Interviewer: The target is a hemerythrin-like domain-containing protein from Alphaproteobacteria.

Target sequence: MKWDESYATGVKEIDDQHKMLFETTEVYRDVLAEGDGKTSYPGFLEFLAAYVEIHFAVEEECMLAHKCPFAGKNKAEHKQFMVAVRNEETAFQELGFEIGRVLKLLDLIENWLDSHIRRIDVHLNDCVN

Starting minibinder: SQRRVRRLLRYLRRALDVLERIERSSPSGVIKRKVRRLKRFVREAIEILEDIDDVYERAERRR

The two are predicted to dock like this:
């Protein structure tokens, strides 16, 4: 999944943070393709969970500061995504690495990023400007 | 492979750059603390990969 200008929010810091999320999933897919996915998964999941939490906090503060009317919907969607991440953390702890489940998580993350950014975050430009 | 290790290093260094910008620009002490913890995690990963890259480089210089 590649970032392109259709995802641009107009806020450089938010766009850079989105690009890093896109790259994070791309890098881990490459790791999986080369056979190193199991060993790298705990580090990937820890980075993803922590980075997403930071990014969501930054974005939510930006929307509050500019009184964006969609701030509530944005926060609600962020909360739903975090539930999915926590569910995988639990599944990994209980069941370990399983390639089918991991590939489904990557698909979920990428589909969520595409839908969420295009429906909500791109409107930051209208709110911040 | 050494090529893959270097690709991961470039990615992790870019991640540090993004995190440093968040730390500098954020007014939130909570965000700053979370960023510092994640930067430490990333730096530790970089150190491990740099050690691996050094092993590959020494092995390549030996015939």

All structures and binding effects discussed here are computed predictions, not measurements. The first design mutates the binder with R7->E, R14->F, R21->L and F41->L. What happens?

Designer: It is predicted to weaken binding greatly. The three arginines lose their salt bridges to the target's D30, E23 and D16, and L41 no longer reaches target G43 and F47. New packing by F14 and L21 apparently cannot compensate. The start remains the parent sequence, the best so far, on which the next design is built.

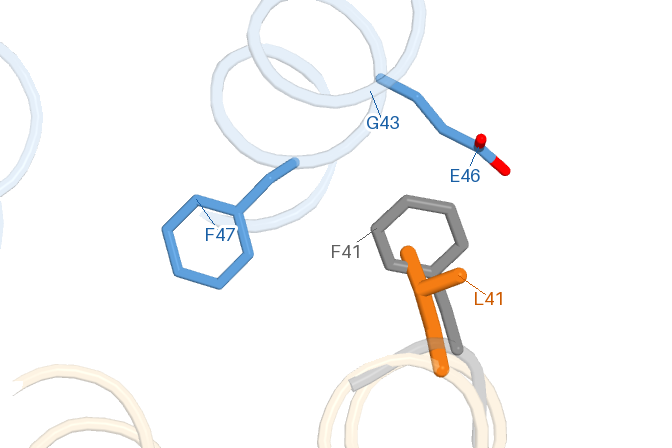
F41->L beside target G43, E46 and F47, with the old side chain gray, the new one orange and target residues blue. Dashes in these pictures mark polar contacts in a single prediction; only those that persist from model to model count as bonds in the text.

Interviewer: What about Y11->F, I31->T, K34->H and V35->R?

Designer: They are predicted to impair binding severely. No reliable bound arrangement emerges, so any explanation is tentative. Binder I31 and V35 lie against the target's nonpolar A57, V58 and I54, which may not suit polar or charged replacements.

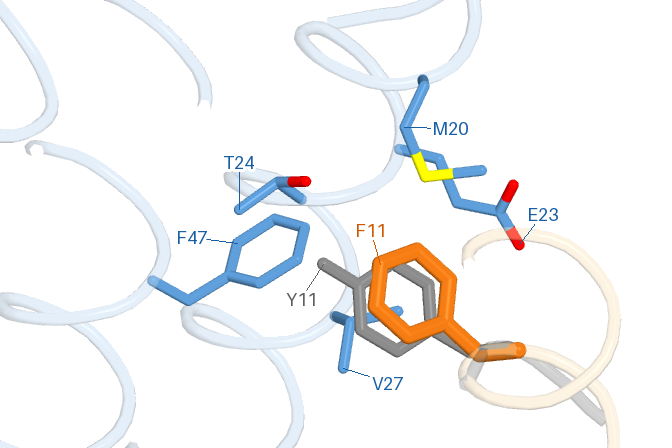
Y11->F, laid onto the earlier design's pose, with target M20, E23, T24 and V27.

Interviewer: And Y11->N, R14->V, I22->M and L38->M?

Designer: These too are predicted to weaken binding sharply, leaving the binder's placement uncertain. Binder Y11 and L38 each cover a broad, largely hydrophobic patch in the parent sequence, so two anchors may be disturbed at once.

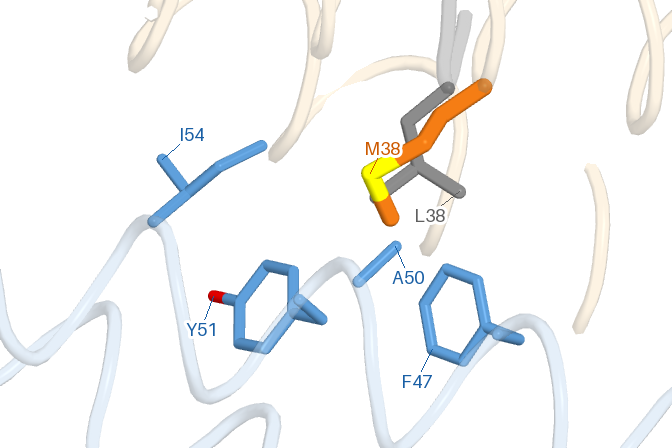
L38->M with target F47, A50, Y51 and I54.

Interviewer: How do R4->A, R7->L, Y11->L and F41->W fare?

Designer: Together they are predicted to strengthen binding, and this becomes the parent sequence. The salt bridges from positions 4 and 7 go, but A4 fits against target V31, E34 and D36, and binder S1 gains hydrogen bonds to the latter two. L11 keeps tyrosine's packing without its hydrogen bond to target T24. W41 keeps phenylalanine's contacts and adds a hydrogen bond to target E46, something tryptophan's ring NH allows. No single mutation can take the credit.

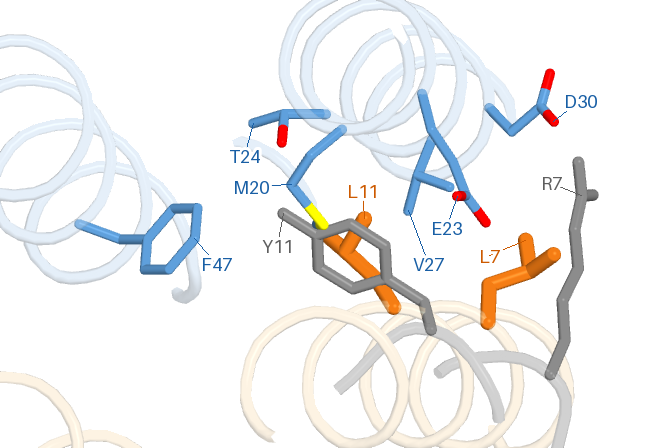
Y11->L and R7->L with target M20, E23, T24, V27 and D30.

Interviewer: What comes of A15->H, S28->P, K34->L and V42->M?

Designer: That set is predicted to impair binding. H15 gains a hydrogen bond to target T24, but S28's bond to target E61 and K34's salt bridge to target E53 disappear. Binder L11, V18 and L38 also lose some packing, which suggests that larger side chains shift the fit.

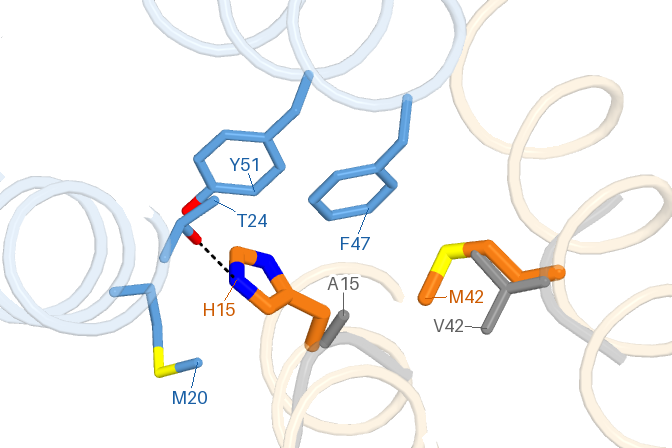
A15->H and V42->M with target M20, T24, F47 and Y51.

Interviewer: What do S1->N, A4->N, A15->I and I31->N do?

Designer: They are predicted to weaken binding substantially. N31 gives up isoleucine's packing against target A57, V58 and E61, while N1 and N4 retain only target E34. I15 newly reaches target Y51, but both ends of the interface appear to loosen.

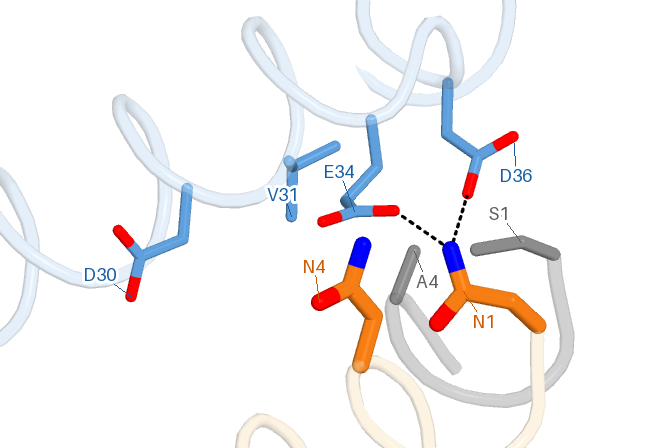
A4->N and S1->N with target V31, E34 and D36.

Interviewer: How about L8->M, L11->I, I22->L and L38->E?

Designer: This design is predicted to impair binding heavily. M8 and I11 keep the same partners, and L22 moves from target Q17 and I54 to V58. The likeliest cause is E38: leucine nestles among target F47, A50, Y51 and I54, whereas glutamate, whose charge is costly to bury, retains only I54.

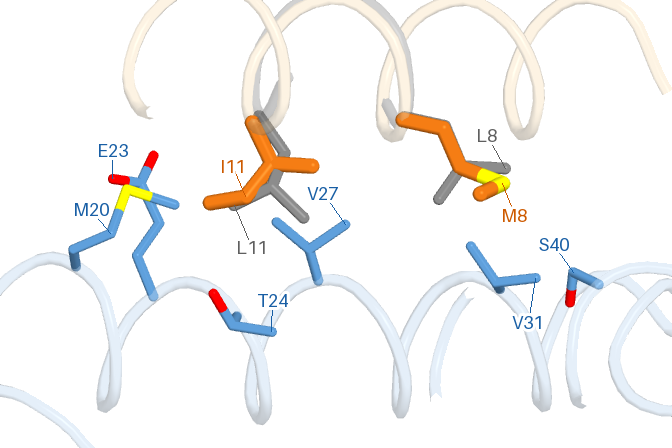
L11->I and L8->M with target M20, E23, T24, V27 and V31.

Interviewer: And R14->P with L38->V?

Designer: The pair is predicted to weaken binding. The shorter valine misses target F47 and Y51. Proline loses the salt bridge to target E23, although binder R10 forms one instead, and it may also strain the first helix.

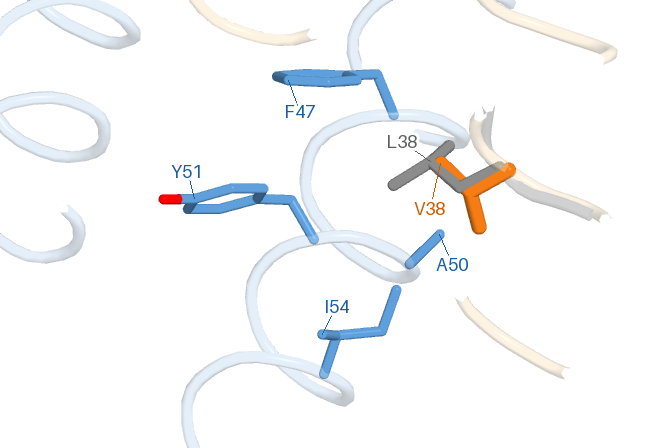
L38->V with target F47, A50, Y51 and I54.

Interviewer: What follows from R14->F, S25->G, W41->F and V42->I?

Designer: Predicted binding is about the same, so the parent sequence stays. Hydrogen bonds to target E13 and E46 vanish, but F41 and I42 still cover target F47. F14 lies along target K19, M20 and E23 while binder R10 takes over the salt bridge, so gains may balance losses.

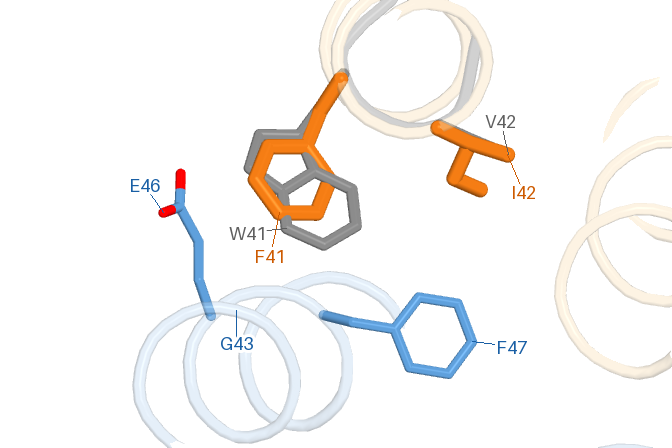
W41->F and V42->I with target G43, E46 and F47.

Interviewer: What about L8->K, V18->F, L19->F and K34->Q?

Designer: These are predicted to impair binding greatly. K8 adds a hydrogen bond to target S40, but Q34 cannot keep the salt bridge to target E53. F18 exchanges target M20 for the polar D16 and Q17. F19 reaches target F47 as binder L38 loses it, hinting that the new rings crowd the core.

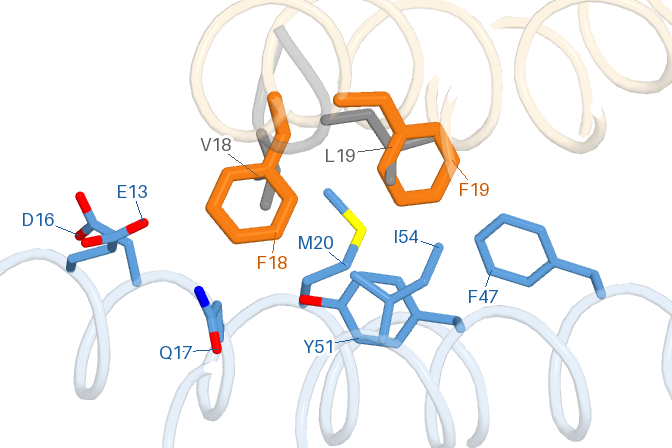
V18->F and L19->F with target D16, Q17, M20, F47 and Y51.

Interviewer: How do R21->S and P27->S fare?

Designer: They are predicted to improve binding, and both pass into the parent sequence. The contacts do not really explain why. S21 gives up a salt bridge to target D16 and only grazes target E13, position 27 has no lasting contact either way, and binder V18 gains packing against target Q17.

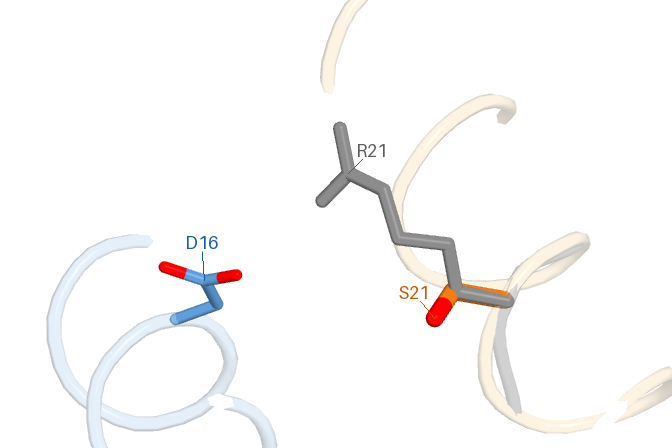
R21->S with target D16.

Interviewer: What happens with A4->L, R14->D, A15->W and W41->N?

Designer: The combination is predicted to weaken binding sharply. D14 replaces a salt bridge with a negative charge beside target E23, probably repelling it. N41 loses target G43 and E46, and binder S1 loses its hydrogen bonds to target D36. W15's wider contacts apparently do not offset this.

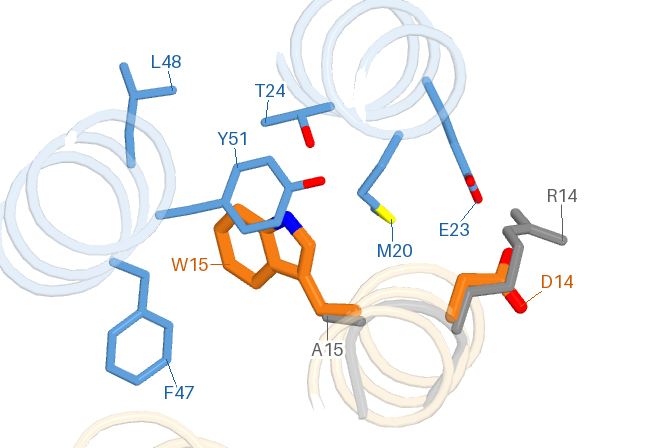
A15->W and R14->D with target M20, E23, T24, F47 and Y51.

Interviewer: And A4->G, L11->A, S28->R and L38->I?

Designer: They are predicted to impair binding severely. R28 gains a salt bridge to target E61, but A11 keeps only target V27 from leucine's broad patch. I38, like valine earlier, misses target F47 and Y51, suggesting that shape matters there as well as hydrophobicity.

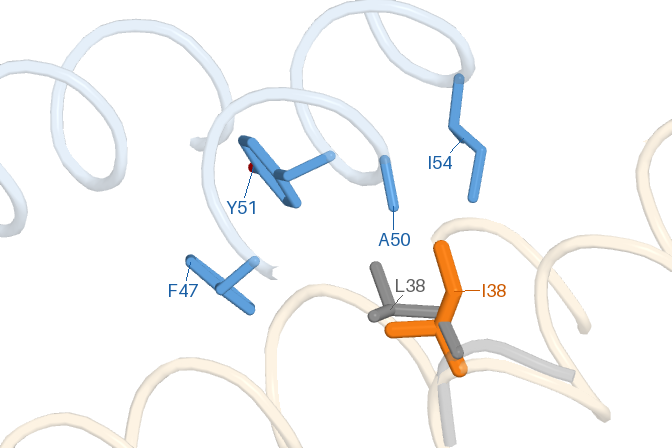
L38->I with target F47, A50, Y51 and I54.

Interviewer: What do A4->G, L19->A, S21->A and K34->E do?

Designer: They are predicted to leave binding essentially unchanged and are not kept. G4 makes lighter contact, A19 lets go of target Y51, and the binder's new E34 loses the salt bridge to target E53 while still resting on I54. Those lost contacts seem dispensable here, so the missing bridge alone is unlikely to explain earlier setbacks.

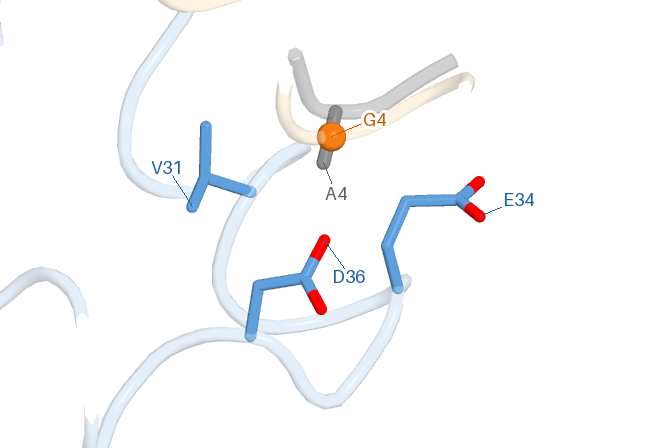
A4->G with target V31, E34 and D36.

Interviewer: How about L7->E with V35->N?

Designer: This pair is predicted to weaken binding. Where leucine brushes target V27 and D30, E7 brings a like charge close to D30. The polar N35 keeps little of valine's packing against target I54. Either mutation could be responsible.

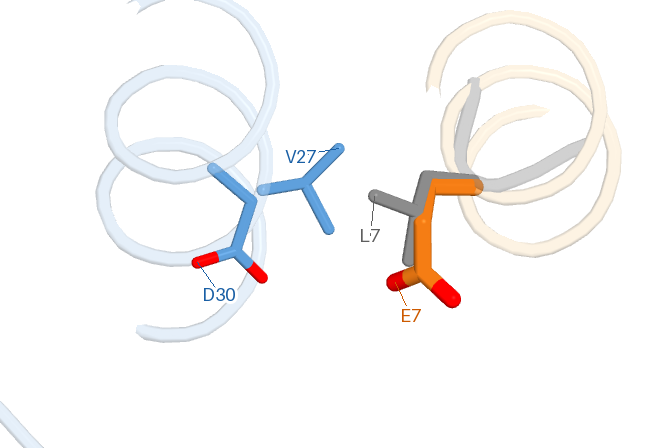
L7->E with target V27 and D30.

Interviewer: What comes of L8->Q, L9->I, R14->K and D17->P?

Designer: This design is predicted to strengthen binding and becomes the parent sequence. Q8 stays against target V31 and adds a hydrogen bond to target S40, a plausible benefit of a long side chain with a polar tip. K14 preserves the salt bridge to target E23. Binder L12 gains target F47, while V18 loses target M20. I9 and P17 make no lasting contact, so any contribution from them is probably indirect.

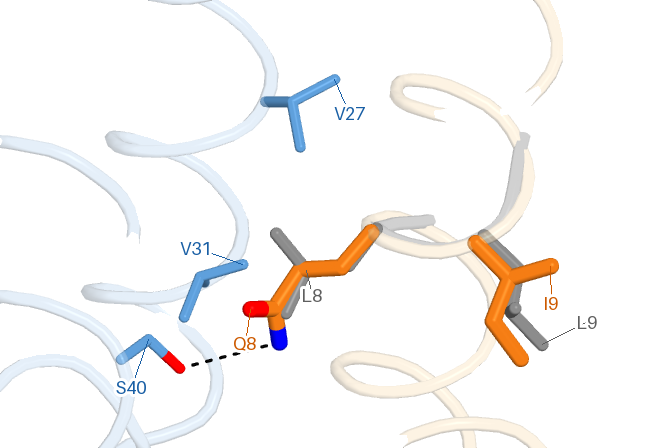
L8->Q and L9->I with target V27, V31 and S40.

Interviewer: And S26->K with W41->F?

Designer: Predicted binding holds about level, and the parent sequence stands. K26 loses serine's faint contact with target E61, while binder S28 gains a backbone hydrogen bond there. F41 again keeps tryptophan's packing without the hydrogen bond to target E46, suggesting that the aromatic surface matters more.

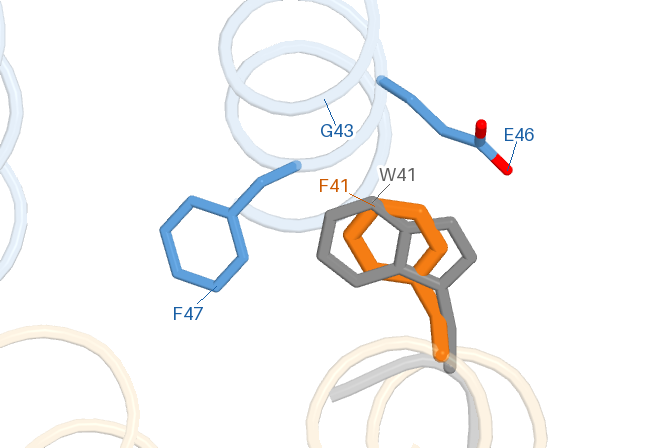
W41->F with target G43, E46 and F47.

Interviewer: What about L7->Y and R10->K?

Designer: They are predicted to make little difference to binding, so neither is carried forward. Tyrosine rests more fully on target D30 than leucine does, without evident benefit, and position 10 has no stable partner before or after.

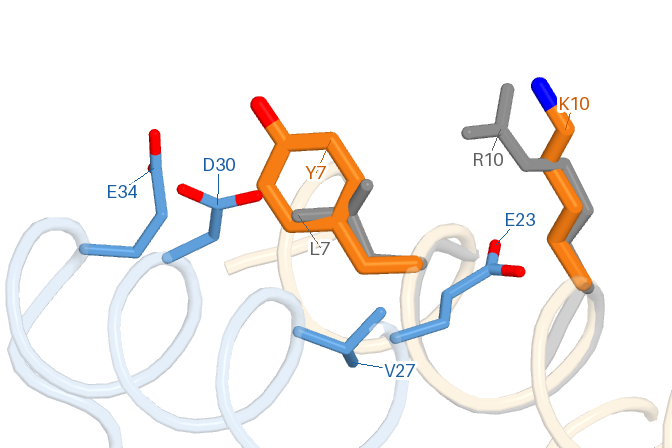
L7->Y and R10->K with target E23, V27, D30 and E34.

Interviewer: How do S1->N, L19->F, K34->F and V42->A fare?

Designer: They are predicted to impair binding greatly, and no dependable complex emerges. From the old contacts, I can only infer that A42 may uncover target F47, while the phenylalanines may crowd target Y51 and I54.

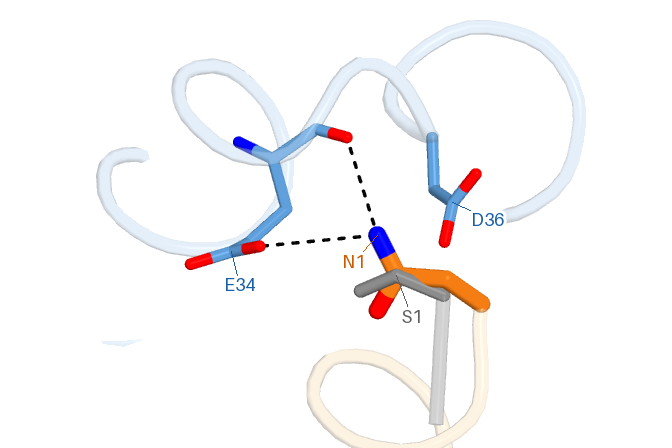
S1->N with target E34 and D36.

Interviewer: Which design is best overall?

Designer: It is the one carrying R4->A, R7->L, L8->Q, L9->I, Y11->L, R14->K, D17->P, R21->S, P27->S and F41->W. Together these are predicted to strengthen binding greatly over the start, with a confidently modelled interface.

Final sequence: SQRAVRLQIRLLRKALPVLESIERSSSSGVIKRKVRRLKRWVREAIEILEDIDDVYERAERRR

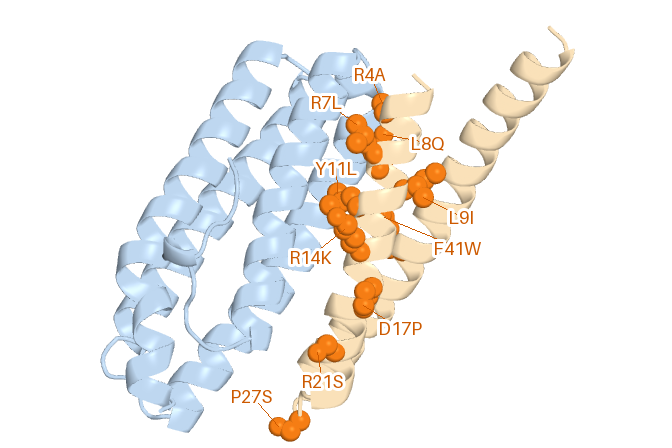
The final complex, with the target pale blue, the binder pale orange and side chains that differ from the start as orange spheres.

Interviewer: So what does this target want from a binder?

Designer: The predictions favor two helices presenting a closely fitted hydrophobic face, although mutations come in groups and each position's role is inferred. At the center, they favor leucine at 38 against target F47, A50, Y51 and I54, leucine at 11 across the target patch from M20 to V27, and tryptophan or phenylalanine at 41 over target G43, E46 and F47. A small alanine at 15 and aliphatic side chains at 18, 22, 31, 35 and 42 complete the face.

Around the rim, they favor serine at 1 and a small residue at 4 near target E34 and D36, glutamine at 8 by target S40, and a positive charge within reach of target E23. Salt bridges to target D16, D30 and E53 appear optional.

They disfavor designs that put acids beside target E23 or D30, polar residues at binder positions 31, 35 or 38, or extra bulk at 15, 18 or 19, as well as those that shrink the side chain at 11 to alanine, replace L38 or remove the aromatic ring at 41.